Fitting a nanobody to a helix-turn-helix regulator

A protein surface that mixes aromatic and charged side chains poses a double problem: a binder must shield the nonpolar groups from water while leaving the charges solvated or paired. The site considered here, on a helix-turn-helix transcriptional regulator from Lactobacillaceae, was of this kind, and the binder was a nanobody (VHH). All structures and outcomes were computed, and none was measured.

Target sequence: MQDSSAFNIKSARVKAGFSQEQMANKLKMSRQTYREYENGRRVFRVDKAWEFSCLCNIPFKQIIFFEDNYTSSVVMKRKEQLECTK

Starting nanobody: EVQLVESGGGLVQPGRSLTLSCAASGFTFSAYFMGWYRQAPGKQRELVAAIDSSYDLYADSVKGRFTISRDNAKNSIYLQMNSLRPEDTALYYCARPNLDRNGNLHFVWGQGTQVTVSS

A model of the two together, with the target as the first chain:
């Protein structure tokens, strides 16, 4: 049985054991800029979102990066998810 | 020793297709996220596509045209590139994420395979 857990950016960082400053440094950005992503004022581009998931060792699909998922924390949206089955 | 060997690059006309392959060795292949990056002359290396066990991720510039896939039995990932454009011209790299002892992310890279899209 598959068990999908959903994380937001903050909970993924906390699970990985990094402070905001530590994660910002690992992503090569300022702490202030990182906080904008964590607070939802910015959305990671795909390259930074991928790097973030790698740093946290959490599959990309288990992390919610977008505001339009506000009511469905366990659902991840992908543009072509019907085409990605298999 | 961790090794990633890309192949399948070449010169193709715009609108044509190409399939890149990356053969991996020296690690437990199925345990790692894998990706394709590319670097055009004078530009920074950029993510093209990435894959874990059940999910594909694409840069916006290639969505709908490129497909990443994975065959754990062959320790390989692939990139199917359709509807190629001149701006897809680049050296394409297979990549495996690697976390060092301090939790910093580095990638293990192959040597790359050149894709040139030109009339």
């Amino acid at each position: 049985m598959q068990d999908s857990s959903a994380f937001n950016i903050k909970s993924a960082r906390v699970k990985a054991g990094f402070s905001q400053e530590q994660m910002a440094n690992k992503l090569k950005m300022s702490r202030q800029t990182y906080r904008e992503y964590e607070n939802g004022r910015r959305v990671f581009r795909v390259d930074k979102a991928w790097e973030f998931s790698c740093l946290c060792n959490i599959p990309f699909k288990q992390i919610i990066f977008f505001e339009d998922n506000y009511t469905s924390s366990v659902v991840m949206k992908r543009k072509e998810q019907l085409e990605c089955t298999k | 020793e961790v090794q990633l060997v890309e192949s399948g690059g070449g010169l193709v006309q715009p609108g044509r297709s190409l399939t890149l392959s990356c053969a991996a060795s020296g690690f437990t292949f199925s345990a790692y996220f894998m990706g394709w990056y590319r670097q055009a002359p004078g530009k920074q290396r950029e993510l093209v596509a990435a894959i874990d066990s059940s999910y594909d991720l694409y840069a916006d510039s290639v969505k709908g045209r490129f497909t990443i896939s994975r065959d754990n039995a062959k320790n390989s990932i692939y990139l199917q590139m359709n509807s190629l454009r001149p701006e897809d011209t680049a050296l394409y790299y297979c990549a495996r994420p690697n976390l060092d002892r301090n939790g910093n992310l580095h990638f293990v890279w192959g040597q790359g395979t050149q894709v040139t899209v030109s009339s």

Numbering is sequential along each chain and follows no antibody scheme. Every substitution was in the nanobody, and each mutant was made from, and compared with, the current lead, initially the starting design.

The mutant A50→I/L57→A altered CDR2, where A50 lay against target W50 and L57 touched target V46, W50 and F60. Against the current lead, its predicted binding was weaker. No reliable pose emerged. Crowding at position 50 or lost packing at 57 could have been responsible.

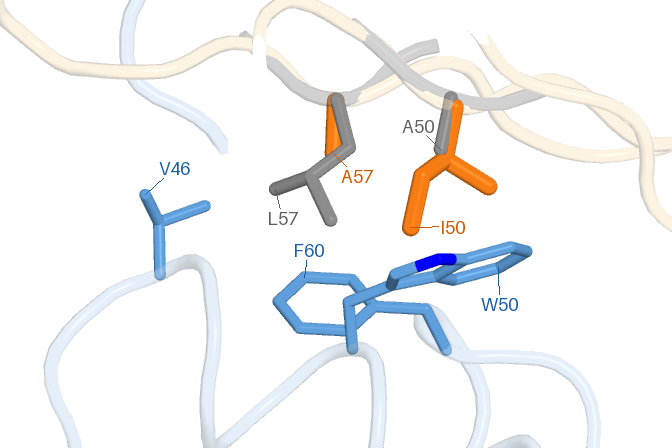
A50→I/L57→A laid onto the earlier pose, with old side chains gray, new ones orange, and target V46, W50 and F60 blue. These views use one predicted model apiece and draw its polar contacts as dashes; the text follows the consensus of the predictions, so the two can differ.

N104→Q lengthened a CDR3 amide that hydrogen-bonded to target K26. Its computed effect was to weaken binding. The mutant could not be placed with confidence; the extra methylene may have carried the amide past its partner.

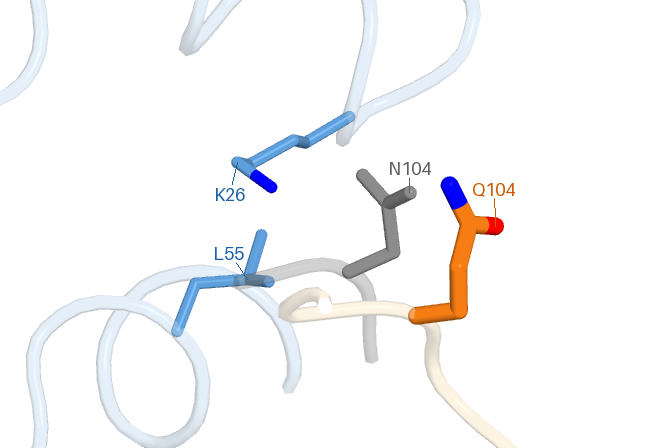
N104→Q beside target K26 and L55.

N104→E offered the same target lysine a carboxylate in place of the amide. In short, the prediction was worse binding. The pose was again uncertain, and opposite charge apparently did not make up for a longer side chain.

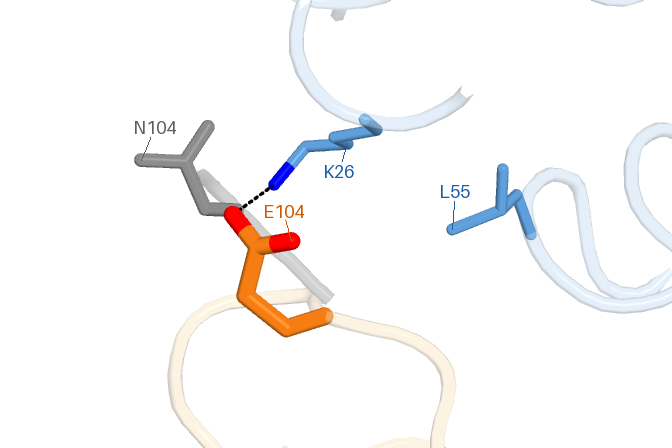
N104→E beside target K26 and L55.

S54→T added a methyl group to a CDR2 serine that hydrogen-bonded to target K61. The model returned essentially unaltered binding, and serine stayed. Threonine made the same bond, as might be expected of another small alcohol.

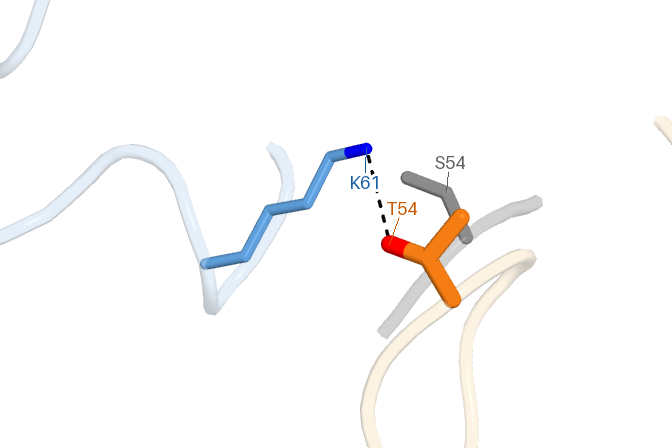
S54→T beside target K61.

A50→L enlarged the CDR2 alanine resting on target W50, this time with nanobody L57 intact. The model suggested that this hindered recognition, and it gave no dependable pose. Together with the isoleucine mutant, this implied little spare room beside the indole ring.

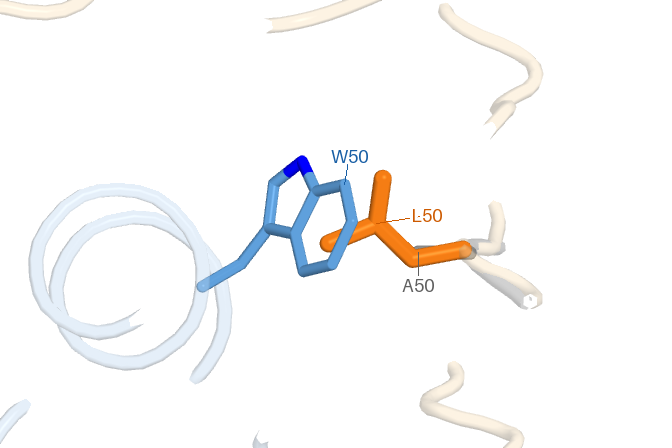
A50→L laid onto the earlier pose, with target W50.

D56→V replaced a CDR2 aspartate that had no persistent contact with the target. The mutant was predicted to bind about as before and was not kept. Although the pose shifted, valine likewise found no steady partner, so its hydrophobic surface presumably went unused.

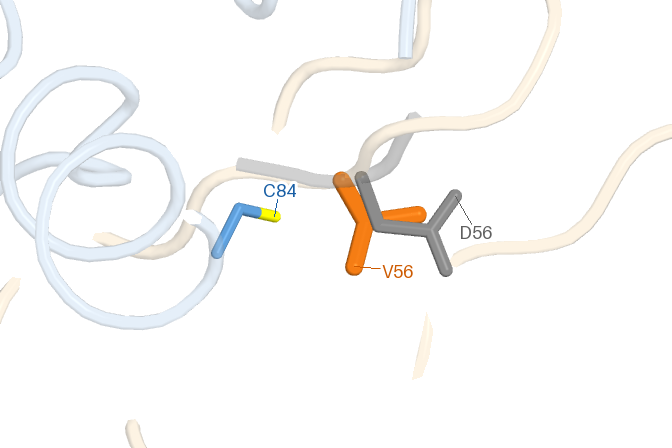
D56→V with target C84.

P97→M put a long, flexible side chain where a CDR3 proline rested on target C54. Relative to the current lead, modelled binding was weaker. The complex was poorly defined, but proline may have helped by being compact or by restraining the base of the loop.

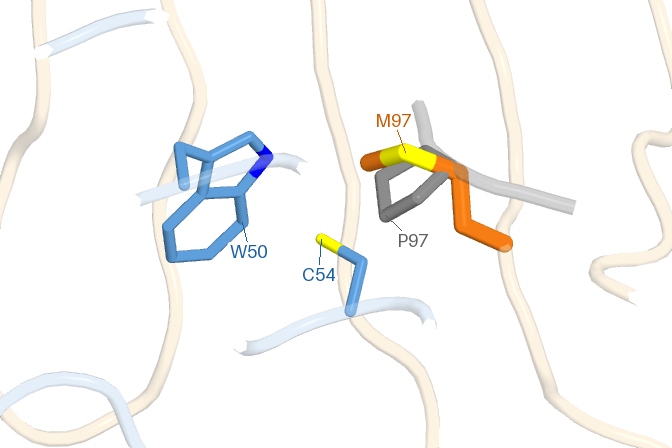
P97→M beside target W50 and C54.

N104→P removed the CDR3 amide bonded to target K26. The predicted effect was to leave binding much as it was, and asparagine stayed. In a shifted pose, proline only grazed that lysine, and nanobody S54, L99 and N102 lost their respective interactions with target K61, L55 and K26. Nanobody R101 perhaps compensated: it packed against target F18 and gained hydrogen bonds to the backbone of target A16 and, through its own backbone, to target K26.

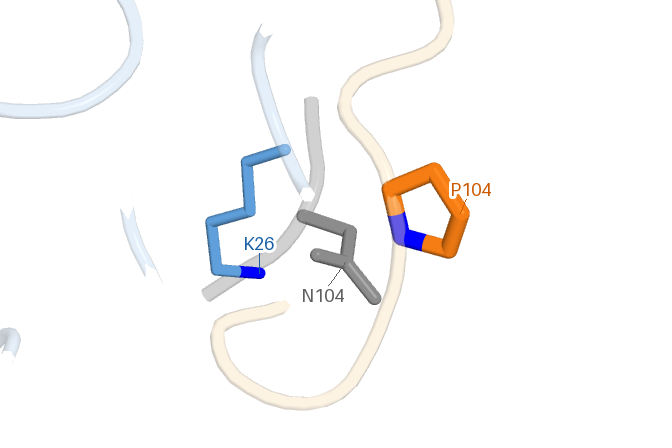
N104→P near target K26, with the old binder laid onto the new pose.

F33→S removed a CDR1 ring that lay against target W50, I58 and P59. In brief, the calculation pointed to better binding, and this mutant became the current lead. Serine only brushed target W50 and C54, while F107 in CDR3 gained packing against target E51. The phenyl ring, for all its contacts, may have kept the rest of the nanobody from seating well.

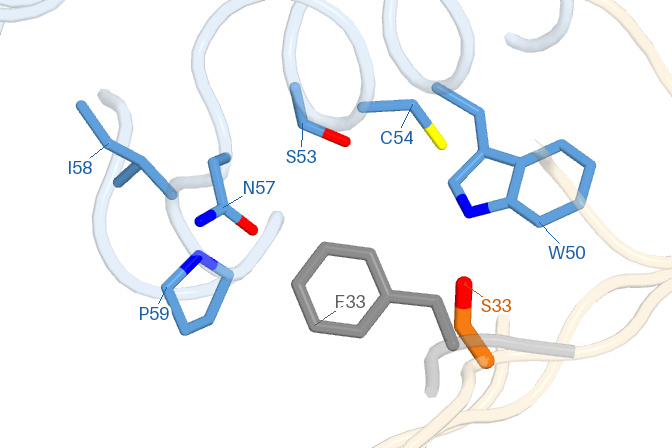
F33→S among target W50, C54, I58 and P59.

D56→G stripped the side chain from the CDR2 aspartate that lacked a steady target partner. The model reported improved binding, and the substitution joined S33 in the current lead. Glycine scarcely met target F60, but the pose moved: nanobody S33 now packed against and hydrogen-bonded to target W50, and nanobody D52 lay against target F60. Because valine had removed the charge without benefit, the backbone freedom or small size of glycine was the likelier cause.

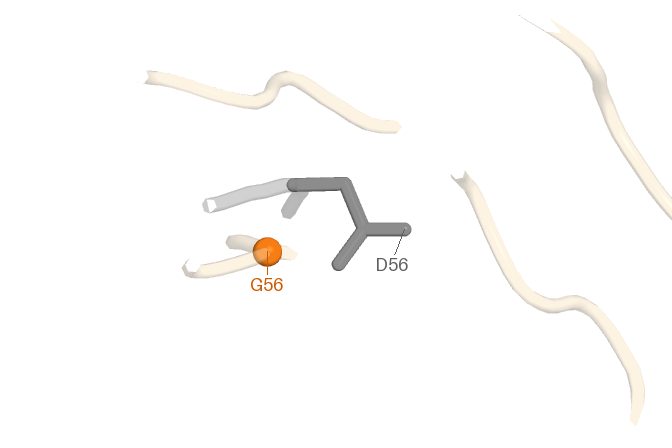
D56→G, with no target residue near enough to be drawn.

L57→I moved the branch point of a CDR2 side chain that, in this pose, rested on target F60. The model suggested little effect on recognition, and leucine stayed. Isoleucine reached both V46 and F60 of the target, so either isomer seemed to suit this nonpolar patch.

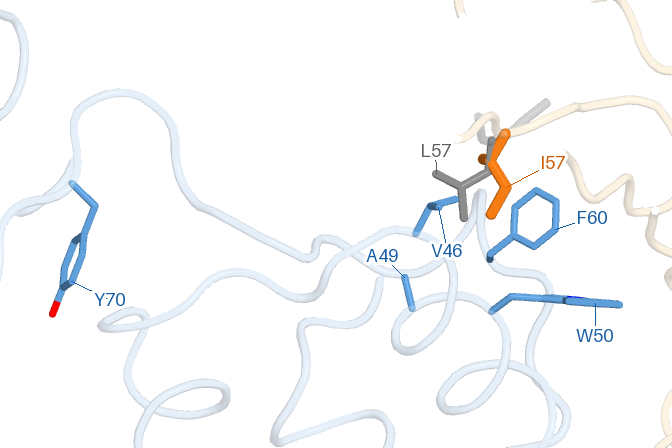
L57→I among target V46, A49, W50, F60 and Y70.

G35→V added bulk at a CDR1 glycine in glancing contact with target W50. The mutant was predicted to bind far less readily. Valine itself hardly touched the tryptophan, yet nanobody S33 lost its hydrogen bond to it, framework Y37 lost its packing on it, and framework L47 parted from target V46. The branched side chain probably disturbed the neighbors that cradled the ring.

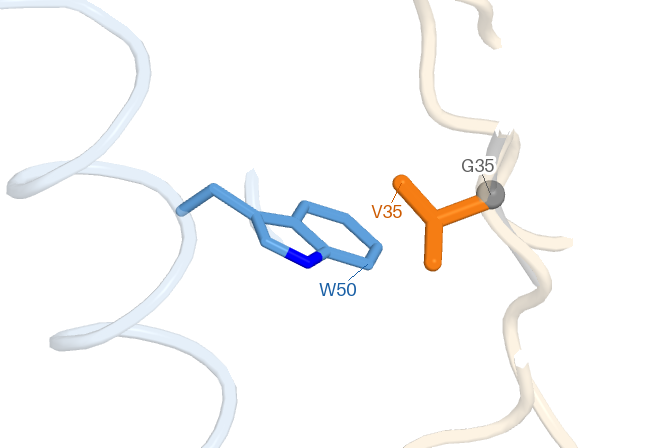
G35→V near target W50, with the old binder laid onto the new pose.

L99→K placed a charge where a CDR3 leucine touched target L55. Compared with the current lead, computed binding was about equivalent, and leucine was retained. Lysine hydrogen-bonded to the backbone of target C54, apparently an even trade for the nonpolar contact.

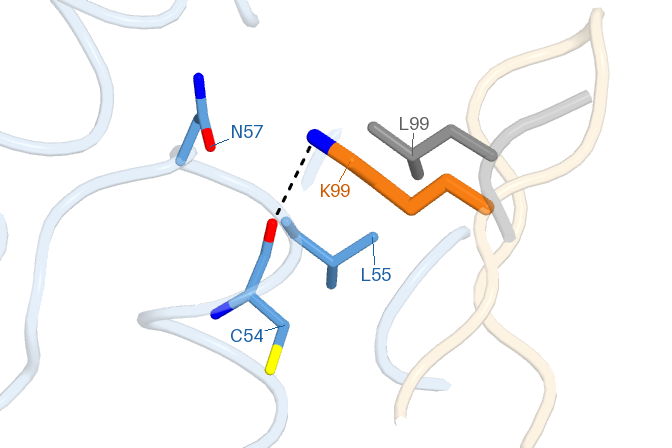
L99→K beside target C54, L55 and N57.

S33→P/S53→E replaced two hydrogen-bonding serines, the first in CDR1 against target W50 and the second in CDR2 at target K61. The modelled effect was to strengthen binding, and both substitutions entered the current lead. Proline packed against the tryptophan, and glutamate formed a salt bridge with the lysine. As the pose shifted, nanobody Y37 and P97 lost their packing on target W50, as did nanobody D52 on target F60. The ion pair, the rigid ring or both may have outweighed these losses, but neither substitution was tested alone.

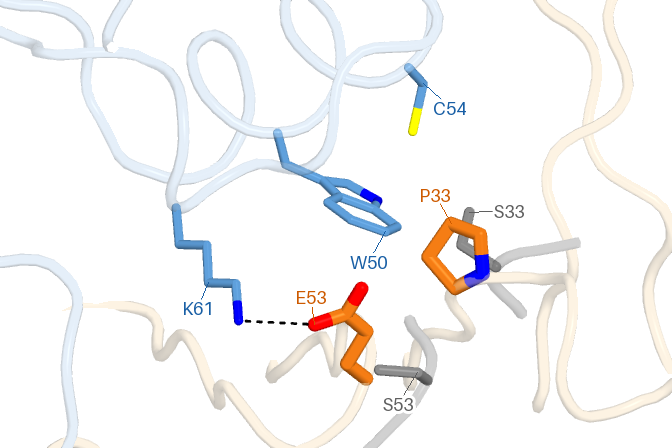
S33→P/S53→E with target W50, C54 and K61.

G103→R gave a long, basic side chain to a CDR3 residue whose backbone bonded to target K26. The prediction, in short, was no real change, and glycine stayed. In an altered pose, arginine lay against target F18 and hydrogen-bonded to the backbone of target A16 and G17, seemingly exchanging one anchor for another.

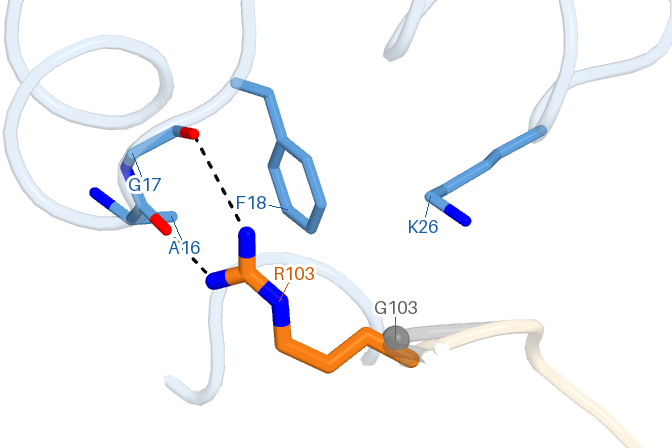
G103→R with target A16, G17, F18 and K26.

N104→D turned the CDR3 amide bonded to target K26 into an acid of nearly the same shape. The calculation indicated impaired binding. The pose shifted and a salt bridge to the lysine formed, so the contacts alone did not explain the loss. Since glutamate had also fared worse, desolvating a carboxylate here may have cost more than pairing it returned.

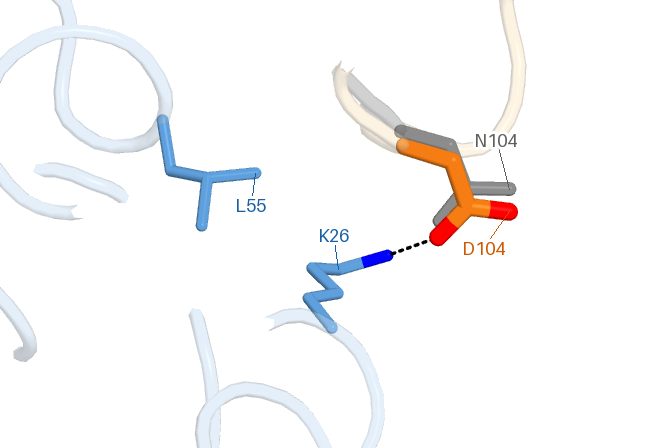
N104→D beside target K26 and L55.

D52→N/L57→F changed two CDR2 residues. D52 touched target P59 and hydrogen-bonded to the backbone of target F60, while L57 now contacted target V46, W50 and F60. The model suggested that the pair greatly hindered recognition, and no trustworthy pose was found. The amide may have been a poorer hydrogen-bond acceptor, or the ring too large; the two effects could not be separated.

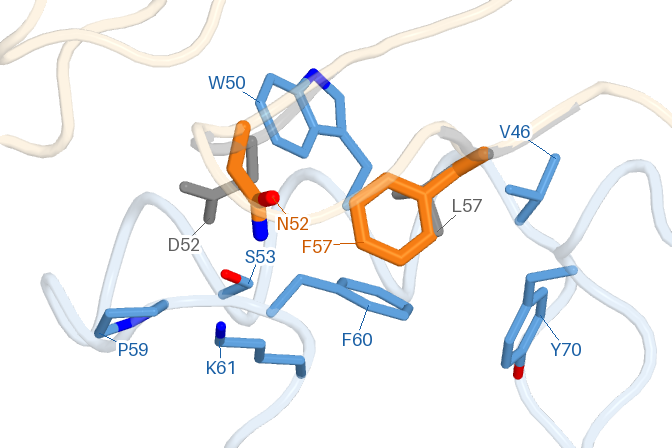
D52→N/L57→F laid onto the earlier pose, with target V46, W50, P59 and F60 among the residues drawn.

G56→T restored a side chain at the CDR2 glycine, which by then lightly touched target T71. The mutant was expected to bind less readily. Threonine made no lasting target contact and, like aspartate and valine, probably restricted a loop that benefited from glycine.

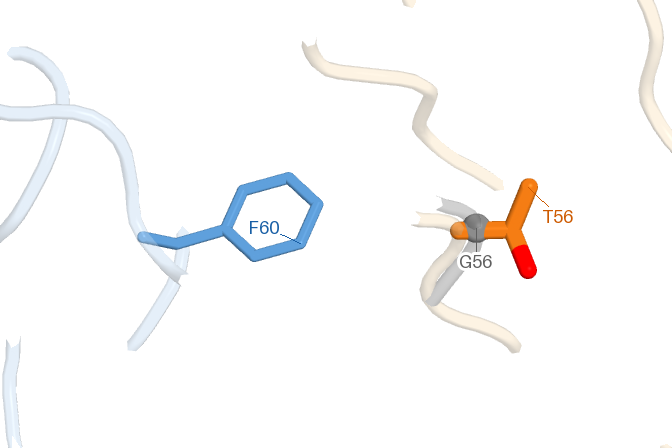
G56→T near target F60.

P33→S/E53→D replaced the CDR1 proline on target W50 and shortened the CDR2 acid paired with target K61. Against the current lead, predicted binding was weaker. Serine packed against and hydrogen-bonded to the tryptophan, and aspartate lay against the lysine and kept the salt bridge. In the shifted pose, nanobody Y37, P97 and D52 recovered their earlier packing, but D52 lost its bond to the backbone of target F60. That bond may have mattered more than the packing, though neither substitution could be blamed alone.

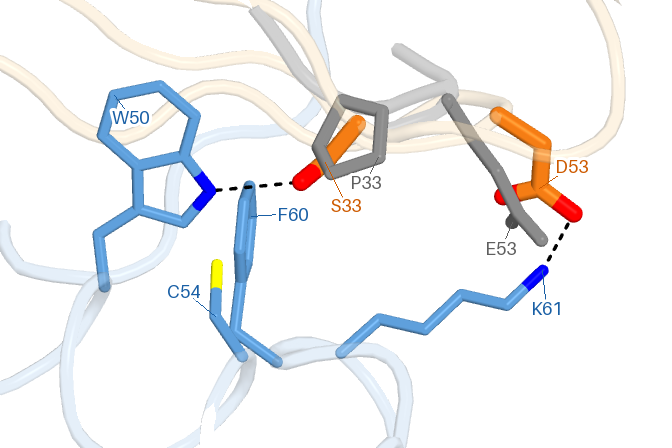
P33→S/E53→D with target W50, C54, F60 and K61.

The best design of the series therefore carried F33→P/S53→E/D56→G. It was predicted to bind far better than the starting nanobody, and its interface was modelled with confidence.

Final nanobody: EVQLVESGGGLVQPGRSLTLSCAASGFTFSAYPMGWYRQAPGKQRELVAAIDESYGLYADSVKGRFTISRDNAKNSIYLQMNSLRPEDTALYYCARPNLDRNGNLHFVWGQGTQVTVSS

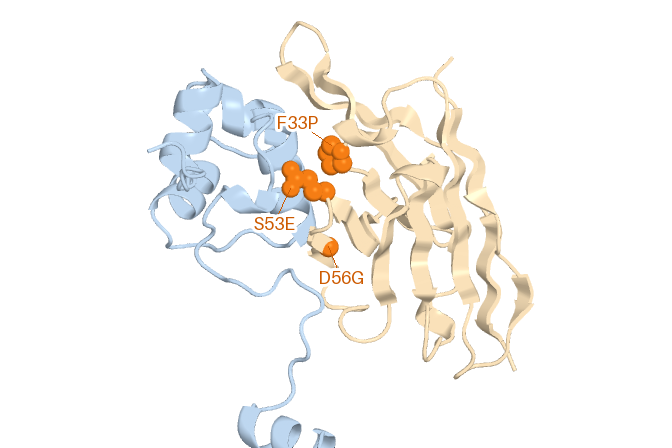
The final complex, with the target pale blue, the nanobody pale orange, and side chains that differ from the start as orange spheres.

The predictions favored a close, uncrowded nonpolar cradle for target W50, formed by nanobody P33, L47, A50 and L57, with glycine at 35. Beside it, an aliphatic residue at nanobody position 57 and the ring of Y55 covered target F60, while P97, L99 and L105 of CDR3 lay along the helix bearing target C54 and L55. The favored polar anchors were nanobody E53 at target K61, nanobody D52 at the backbone of target F60, and the neutral N104 with the adjoining CDR3 backbone at target K26. Glycine was preferred at nanobody position 56 despite making almost no contact, and positions 54, 99 and 103 tolerated the substitutions tried without gain.

The predictions disfavored added bulk at nanobody positions 35 and 50, phenylalanine at 33, methionine at 97, glutamine or an acid at 104, and the combination D52→N/L57→F. On this surface, extra contacts were a poor guide to predicted binding, which appeared to depend more on leaving the nanobody room to settle around the target tryptophan.